Client: The target is thioredoxin from Companilactobacillus, possibly one domain of it. Its sequence: MMNVLKNLTTENFSQKNETGINLLSFSKDWCAQCYTQQPILEQAAEKYRERIHFYQINADDNVDLIKKYNVLSAPSLVVEKDGRAVYDVAGFLDQEQLESIIAYYL
The starting nanobody, numbered straight along the chain: QVQLVESGGGLVQAGGSLRLSCAASGRTDSIDAMGWFRQAPGKEREFVAAIYWKVGLTYYADSVKGRFTISRDNAKNTVYLQMNSLKPEDTAVYYCAARERKSSDVLDESGYDYWGQGTQVTVSS
Nothing here has been tested in the lab; the structures and every effect on binding are a model's predictions.

Client: Start with L57 in the binder's CDR2. Does L57I improve predicted binding to the target?

Consultant: No, it's predicted to be roughly neutral, so the starting design stays the baseline. In that design, L57 lies against Q97 and I101 of the target. The model gives no reliable placement for I57, so its new contacts can't be read. The likely reason for so little change is that leucine and isoleucine are both greasy and the same size, differing only in where the chain branches.

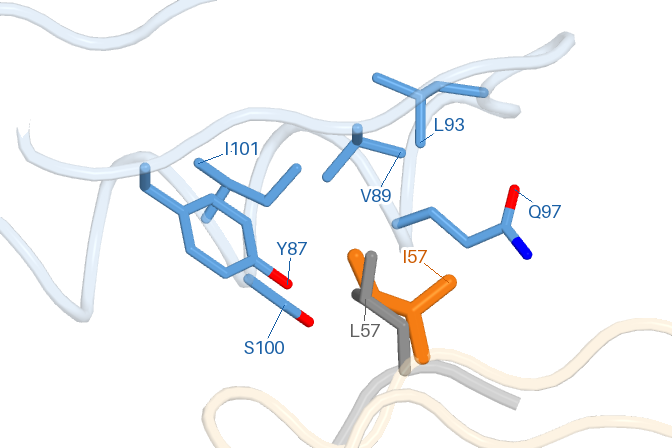
L57I in close-up, with the old side chain in gray, the new one in orange and target residues including V89, Q97 and I101 in blue. Only one of the repeated predictions is pictured each time, with dashes for its possible hydrogen bonds; the discussion ignores those that don't recur across predictions.

Client: Next, K54, also in CDR2. Is the K54I variant worth synthesizing if my goal is tighter predicted binding?

Consultant: No, it's predicted to bind worse, and the baseline is unchanged. K54 rests on the target's Y104 and hydrogen-bonds to Y105. I54 has no trustworthy pose, but isoleucine has neither a charge nor a polar group, so it can't replace that hydrogen bond. That is a plausible cause of the predicted loss.

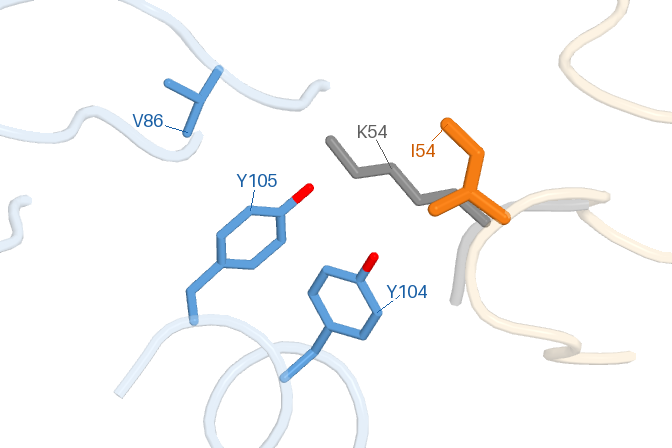
K54I laid onto the earlier design's pose, beside target residues V86, Y104 and Y105.

Client: Would Y52I, again in CDR2, likely compromise the hold of the binder on the target?

Consultant: Yes, the model expects a weaker hold, so Y52 stays in the baseline. The tyrosine sits against V89 of the target. Isoleucine is also hydrophobic, but it is smaller and has no aromatic ring, so it probably offers V89 less surface. The model doesn't place I52 confidently enough to check.

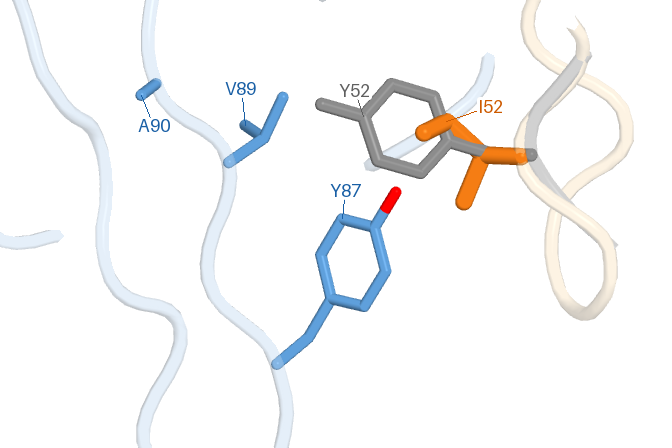
Y52I laid onto the earlier design's pose, near target residues Y87, V89 and A90.

Client: Y59 is at the far end of the same loop. If Y59L were made, would predicted binding to the target suffer?

Consultant: Yes, binding is predicted to suffer, and the baseline keeps Y59. This tyrosine does two jobs: its side chain hydrogen-bonds to the backbone of the target's F92, and it also lies against Q97. Leucine could still fill space, but it has no polar group for the hydrogen bond, which may be why it falls behind. No dependable pose of L59 is available.

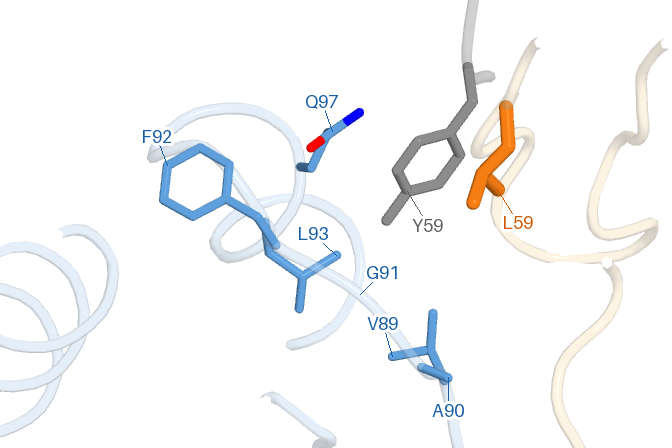
Y59L in close-up, with target residues F92, L93 and Q97 among those drawn.

Client: Histidine keeps a ring and some polarity. Is Y59H likely to be harmful to binding?

Consultant: Yes, likely harmful by the model's ranking, so the baseline holds. The contacts at stake are the same: the hydrogen bond to the backbone of F92 and the packing on Q97. Histidine is polar and aromatic, but smaller than tyrosine and without its hydroxyl. It may not manage both jobs from this position, though the pose is too uncertain to show what H59 does touch.

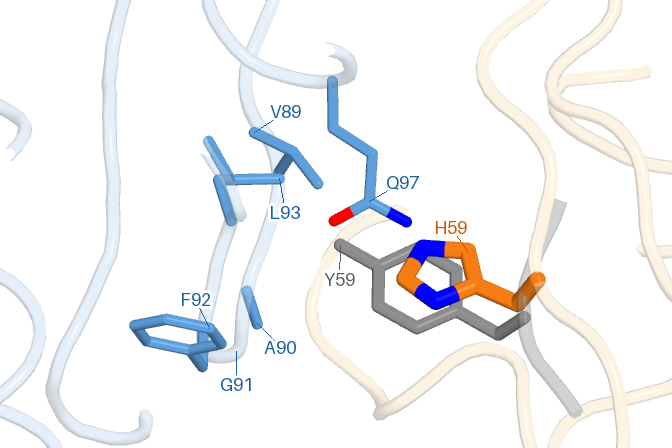
Y59H in close-up, with target residues F92, L93 and Q97 among those drawn.

Client: And a polar side chain with no ring: does Y59Q improve predicted binding to the target?

Consultant: No, the model predicts weaker binding, and Y59 remains in the baseline. Glutamine can hydrogen-bond, so polarity alone doesn't seem to be enough here. What it lacks is the broad aromatic face that tyrosine can lay against Q97. That is an inference, since Q59 can't be placed with confidence either.

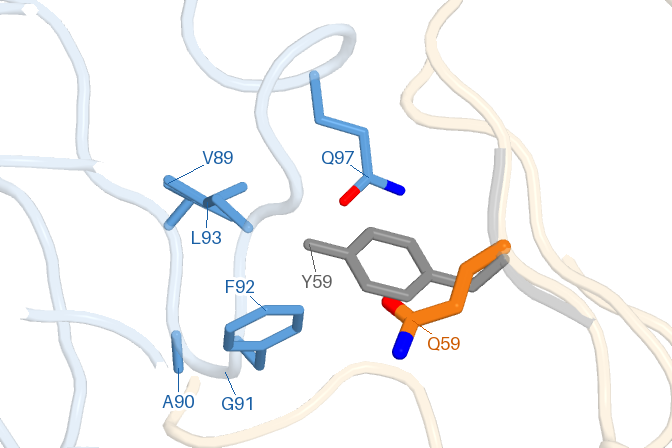
Y59Q laid onto the earlier design's pose, with target residues F92, L93 and Q97 among those drawn.

Client: Back to K54. Is the K54H variant worth synthesizing if my goal is tighter predicted binding?

Consultant: No, it's expected to bind less well, so the baseline still carries lysine. K54 has the contact with Y104 and the hydrogen bond to Y105 to maintain. Histidine is polar, but it is shorter than lysine and usually only partly charged, which may leave it a poor substitute. Its contacts can't be read from so uncertain a pose.

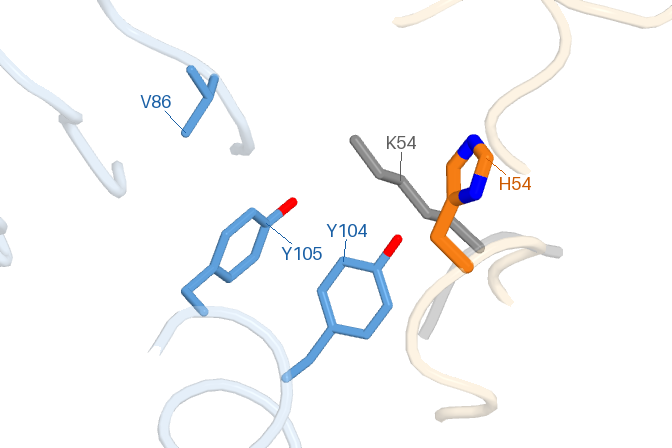
K54H in close-up, beside target residues V86, Y104 and Y105.

Client: Would K54L likely compromise the hold of the binder on the target?

Consultant: Yes, it's likely to compromise it, according to the model, and the baseline doesn't move. Leucine might suit the ring of Y104, but like isoleucine it has nothing to offer Y105 as a hydrogen-bonding partner. The prediction fits a position that needs more than grease, although L54 has no settled pose to confirm it.

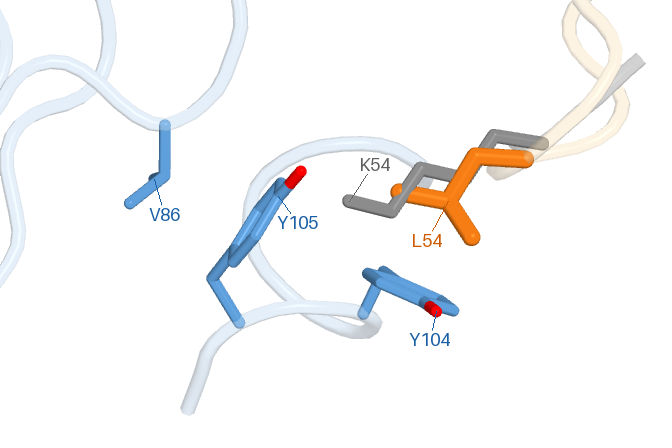
K54L in close-up, beside target residues V86, Y104 and Y105.

Client: If K54S were made, would predicted binding to the target suffer?

Consultant: Yes, the prediction is that binding would suffer; K54 stays in the baseline. Serine can hydrogen-bond, but it is far shorter than lysine and uncharged. It probably can't reach both Y104 and Y105 as lysine does, though the model offers no firm placement for S54.

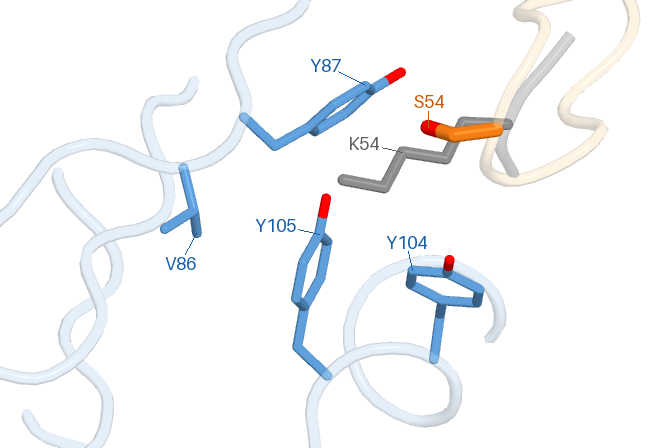
K54S in close-up, with target residues Y87, Y104 and Y105 among those drawn.

Client: Is K54T likely to be harmful to binding?

Consultant: Yes, likely harmful in the model's view, and the baseline is still the starting design. Threonine adds a methyl group to what serine has, but it is still short and uncharged. The same explanation therefore fits: too little length to replace lysine's contacts with Y104 and Y105. Again, the new contacts are unresolved.

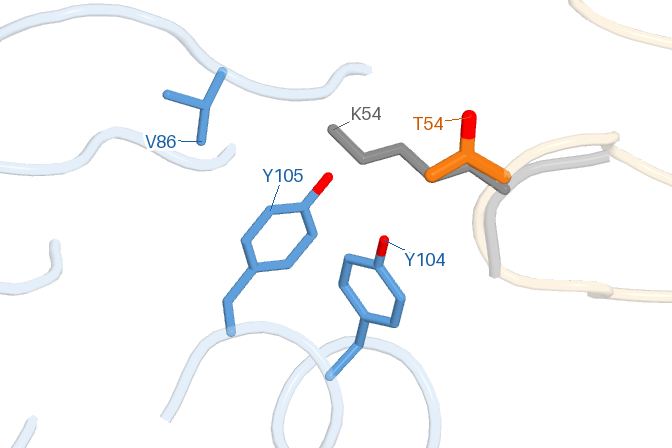
K54T in close-up, beside target residues V86, Y104 and Y105.

Client: Now CDR3. Does S103R improve predicted binding to the target?

Consultant: Yes, it's predicted to bind better, and S103R becomes the new baseline. S103 hydrogen-bonds to the backbone of the target's N70 and touches V71 and L72. R103 instead lies along N70, L72 and D88, and forms a salt bridge with D88. A long, positively charged side chain reaching an acidic residue is the likely source of the gain.

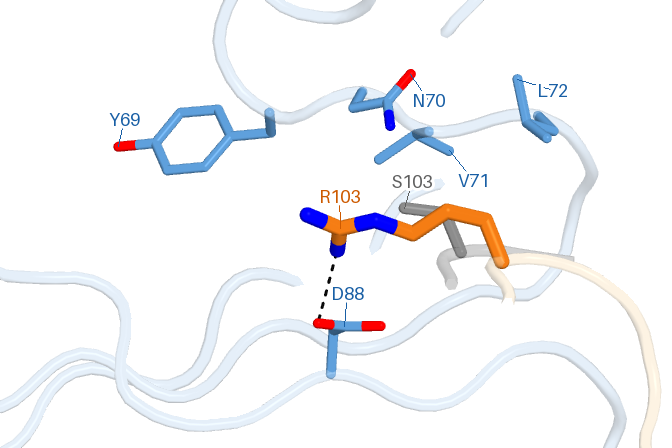
S103R in close-up, with target residues N70, L72 and D88 among those drawn.

Client: On that baseline, take the neighboring residue. Is the S104Y variant worth synthesizing if my goal is tighter predicted binding?

Consultant: No, the model predicts that it binds less well, so the S103R design remains the baseline. S104 only grazes A90 of the target, and Y104 of the binder does no more than that. The much larger side chain gains no real contact in the model, but the contacts don't explain why the prediction should drop.

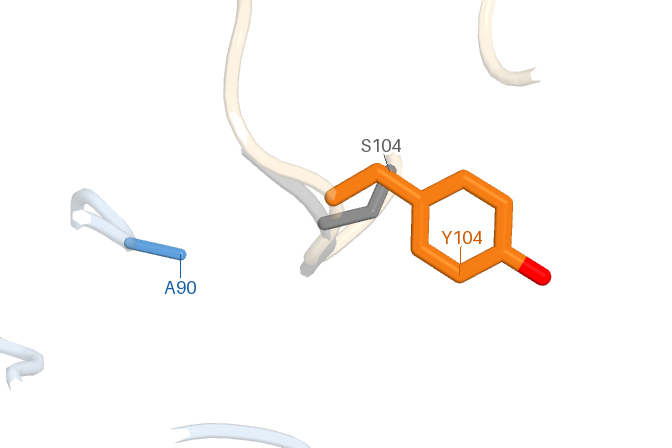
S104Y in close-up, beside target residue A90.

Client: L57I was neutral on the starting design. With R103 now in place, would L57I likely compromise the hold of the binder on the target?

Consultant: Unlikely; the hold is predicted to tighten, and the baseline now carries both S103R and L57I. L57 touches Q97 and I101, while I57 touches both and also V89, a hydrophobic match. R103 gains a hydrogen bond to the backbone of Y69 in the same model. Either difference might contribute, and the contacts can't separate them. The same change had no clear effect without R103, so its value may depend on the rest of the binder.

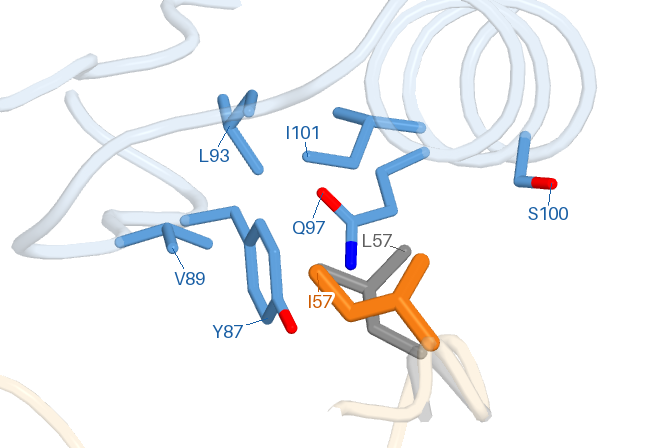
L57I on the S103R background, with target residues V89, Q97 and I101 among those drawn.

Client: If K102E were made in CDR3, would predicted binding to the target suffer?

Consultant: Yes, and by a wide margin in the prediction, so K102 stays in the baseline. K102 has only a slight contact with D88, and E102 only a slight one with L72. Contacts that small don't account for so large a drop. Charge may: the change swaps a positive side chain for a negative one in a region where the target presents the acidic D88.

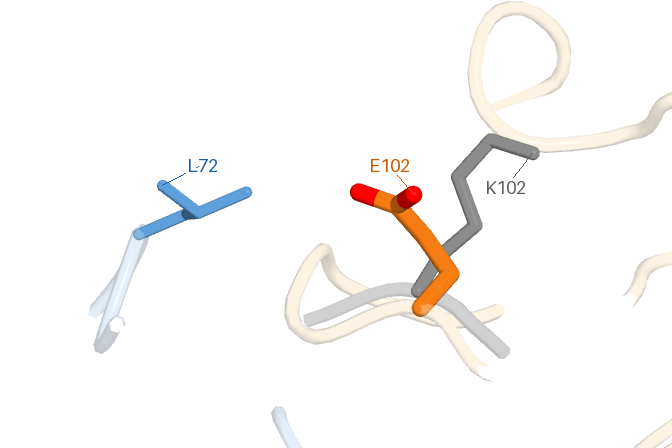
K102E in close-up, beside target residue L72.

Client: Is S104P likely to be harmful to binding?

Consultant: Yes, likely very harmful: it's predicted to be far worse than the baseline, which stays as it was. S104 makes only that faint contact with A90, so lost side-chain contact is a weak explanation. Proline's ring restricts the backbone, and that may disturb CDR3, but P104 has no confident pose in which to see it.

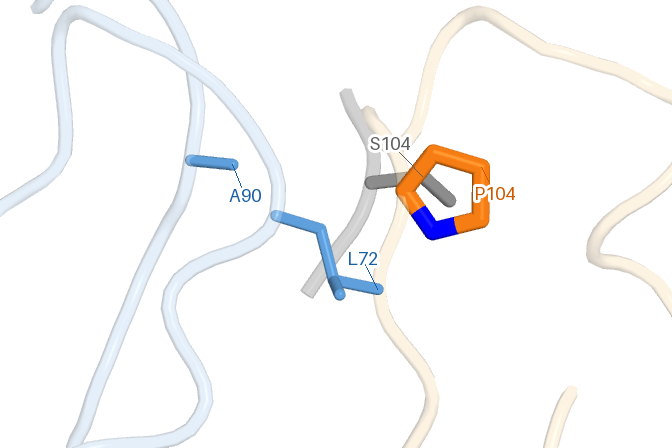
S104P in close-up, beside target residues L72 and A90.

Client: One residue further along CDR3, does D105E improve predicted binding to the target?

Consultant: Yes, by a large predicted margin, and it joins S103R and L57I in the baseline. D105 just reaches A90 and G91 of the target, whereas E105 lies properly against both. The charge is the same and the side chain is slightly longer, so the extra reach is the probable benefit.

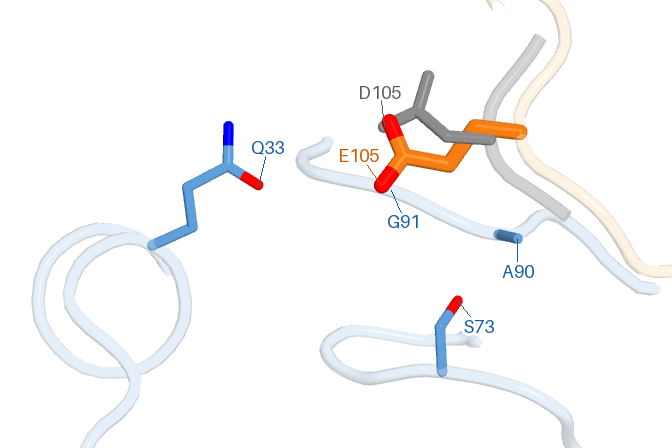
D105E in close-up, with target residues S73, A90 and G91 among those drawn.

Client: Which design is the overall best, then?

Consultant: The last baseline, with L57I, S103R and D105E together. It is predicted to bind far better than the starting design, with a confident interface. Its sequence: QVQLVESGGGLVQAGGSLRLSCAASGRTDSIDAMGWFRQAPGKEREFVAAIYWKVGITYYADSVKGRFTISRDNAKNTVYLQMNSLKPEDTAVYYCAARERKRSEVLDESGYDYWGQGTQVTVSS

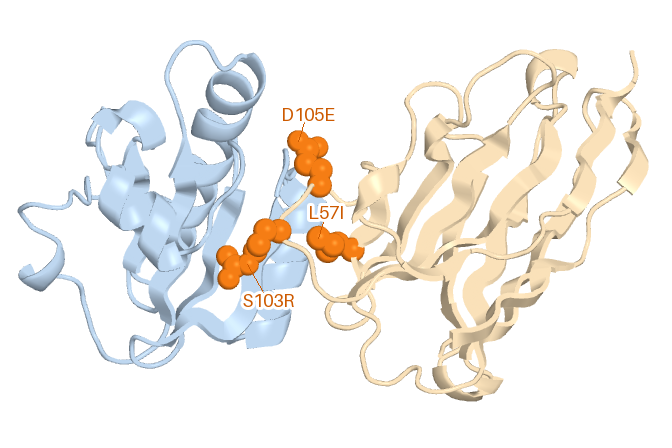
The whole final complex, with the target in pale blue, the binder in pale orange and the side chains that differ from the start as orange spheres.

Client: So what does this target want from a binder?

Consultant: The predictions favor two cooperating loops. In CDR2, keep tyrosine at 52, against V89, and at 59, where it combines a hydrogen bond to the backbone of F92 with contact on Q97; leucine, histidine and glutamine all rank worse at 59. Keep lysine at 54. Both greasy and shorter polar replacements lose there, and in the final model it lies against Y87 and Y104, though the hydrogen bond to Y105 is no longer listed. Position 57 wants a hydrophobic side chain, with isoleucine favored once R103 is present.

V55, which sits among Y87, S100, I101 and Y104, and T58, whose backbone hydrogen-bonds to Q97, look useful but were never varied.

In CDR3, the target's acidic D88 favors positive charge. R101 and R103 both form salt bridges with it, although only R103 was tested by a change. Avoid a negative charge at 102, and avoid tyrosine or proline at 104, even though the contacts there say little about why. At 105, glutamate is favored over aspartate, as it keeps the negative charge and reaches A90 and G91 more fully.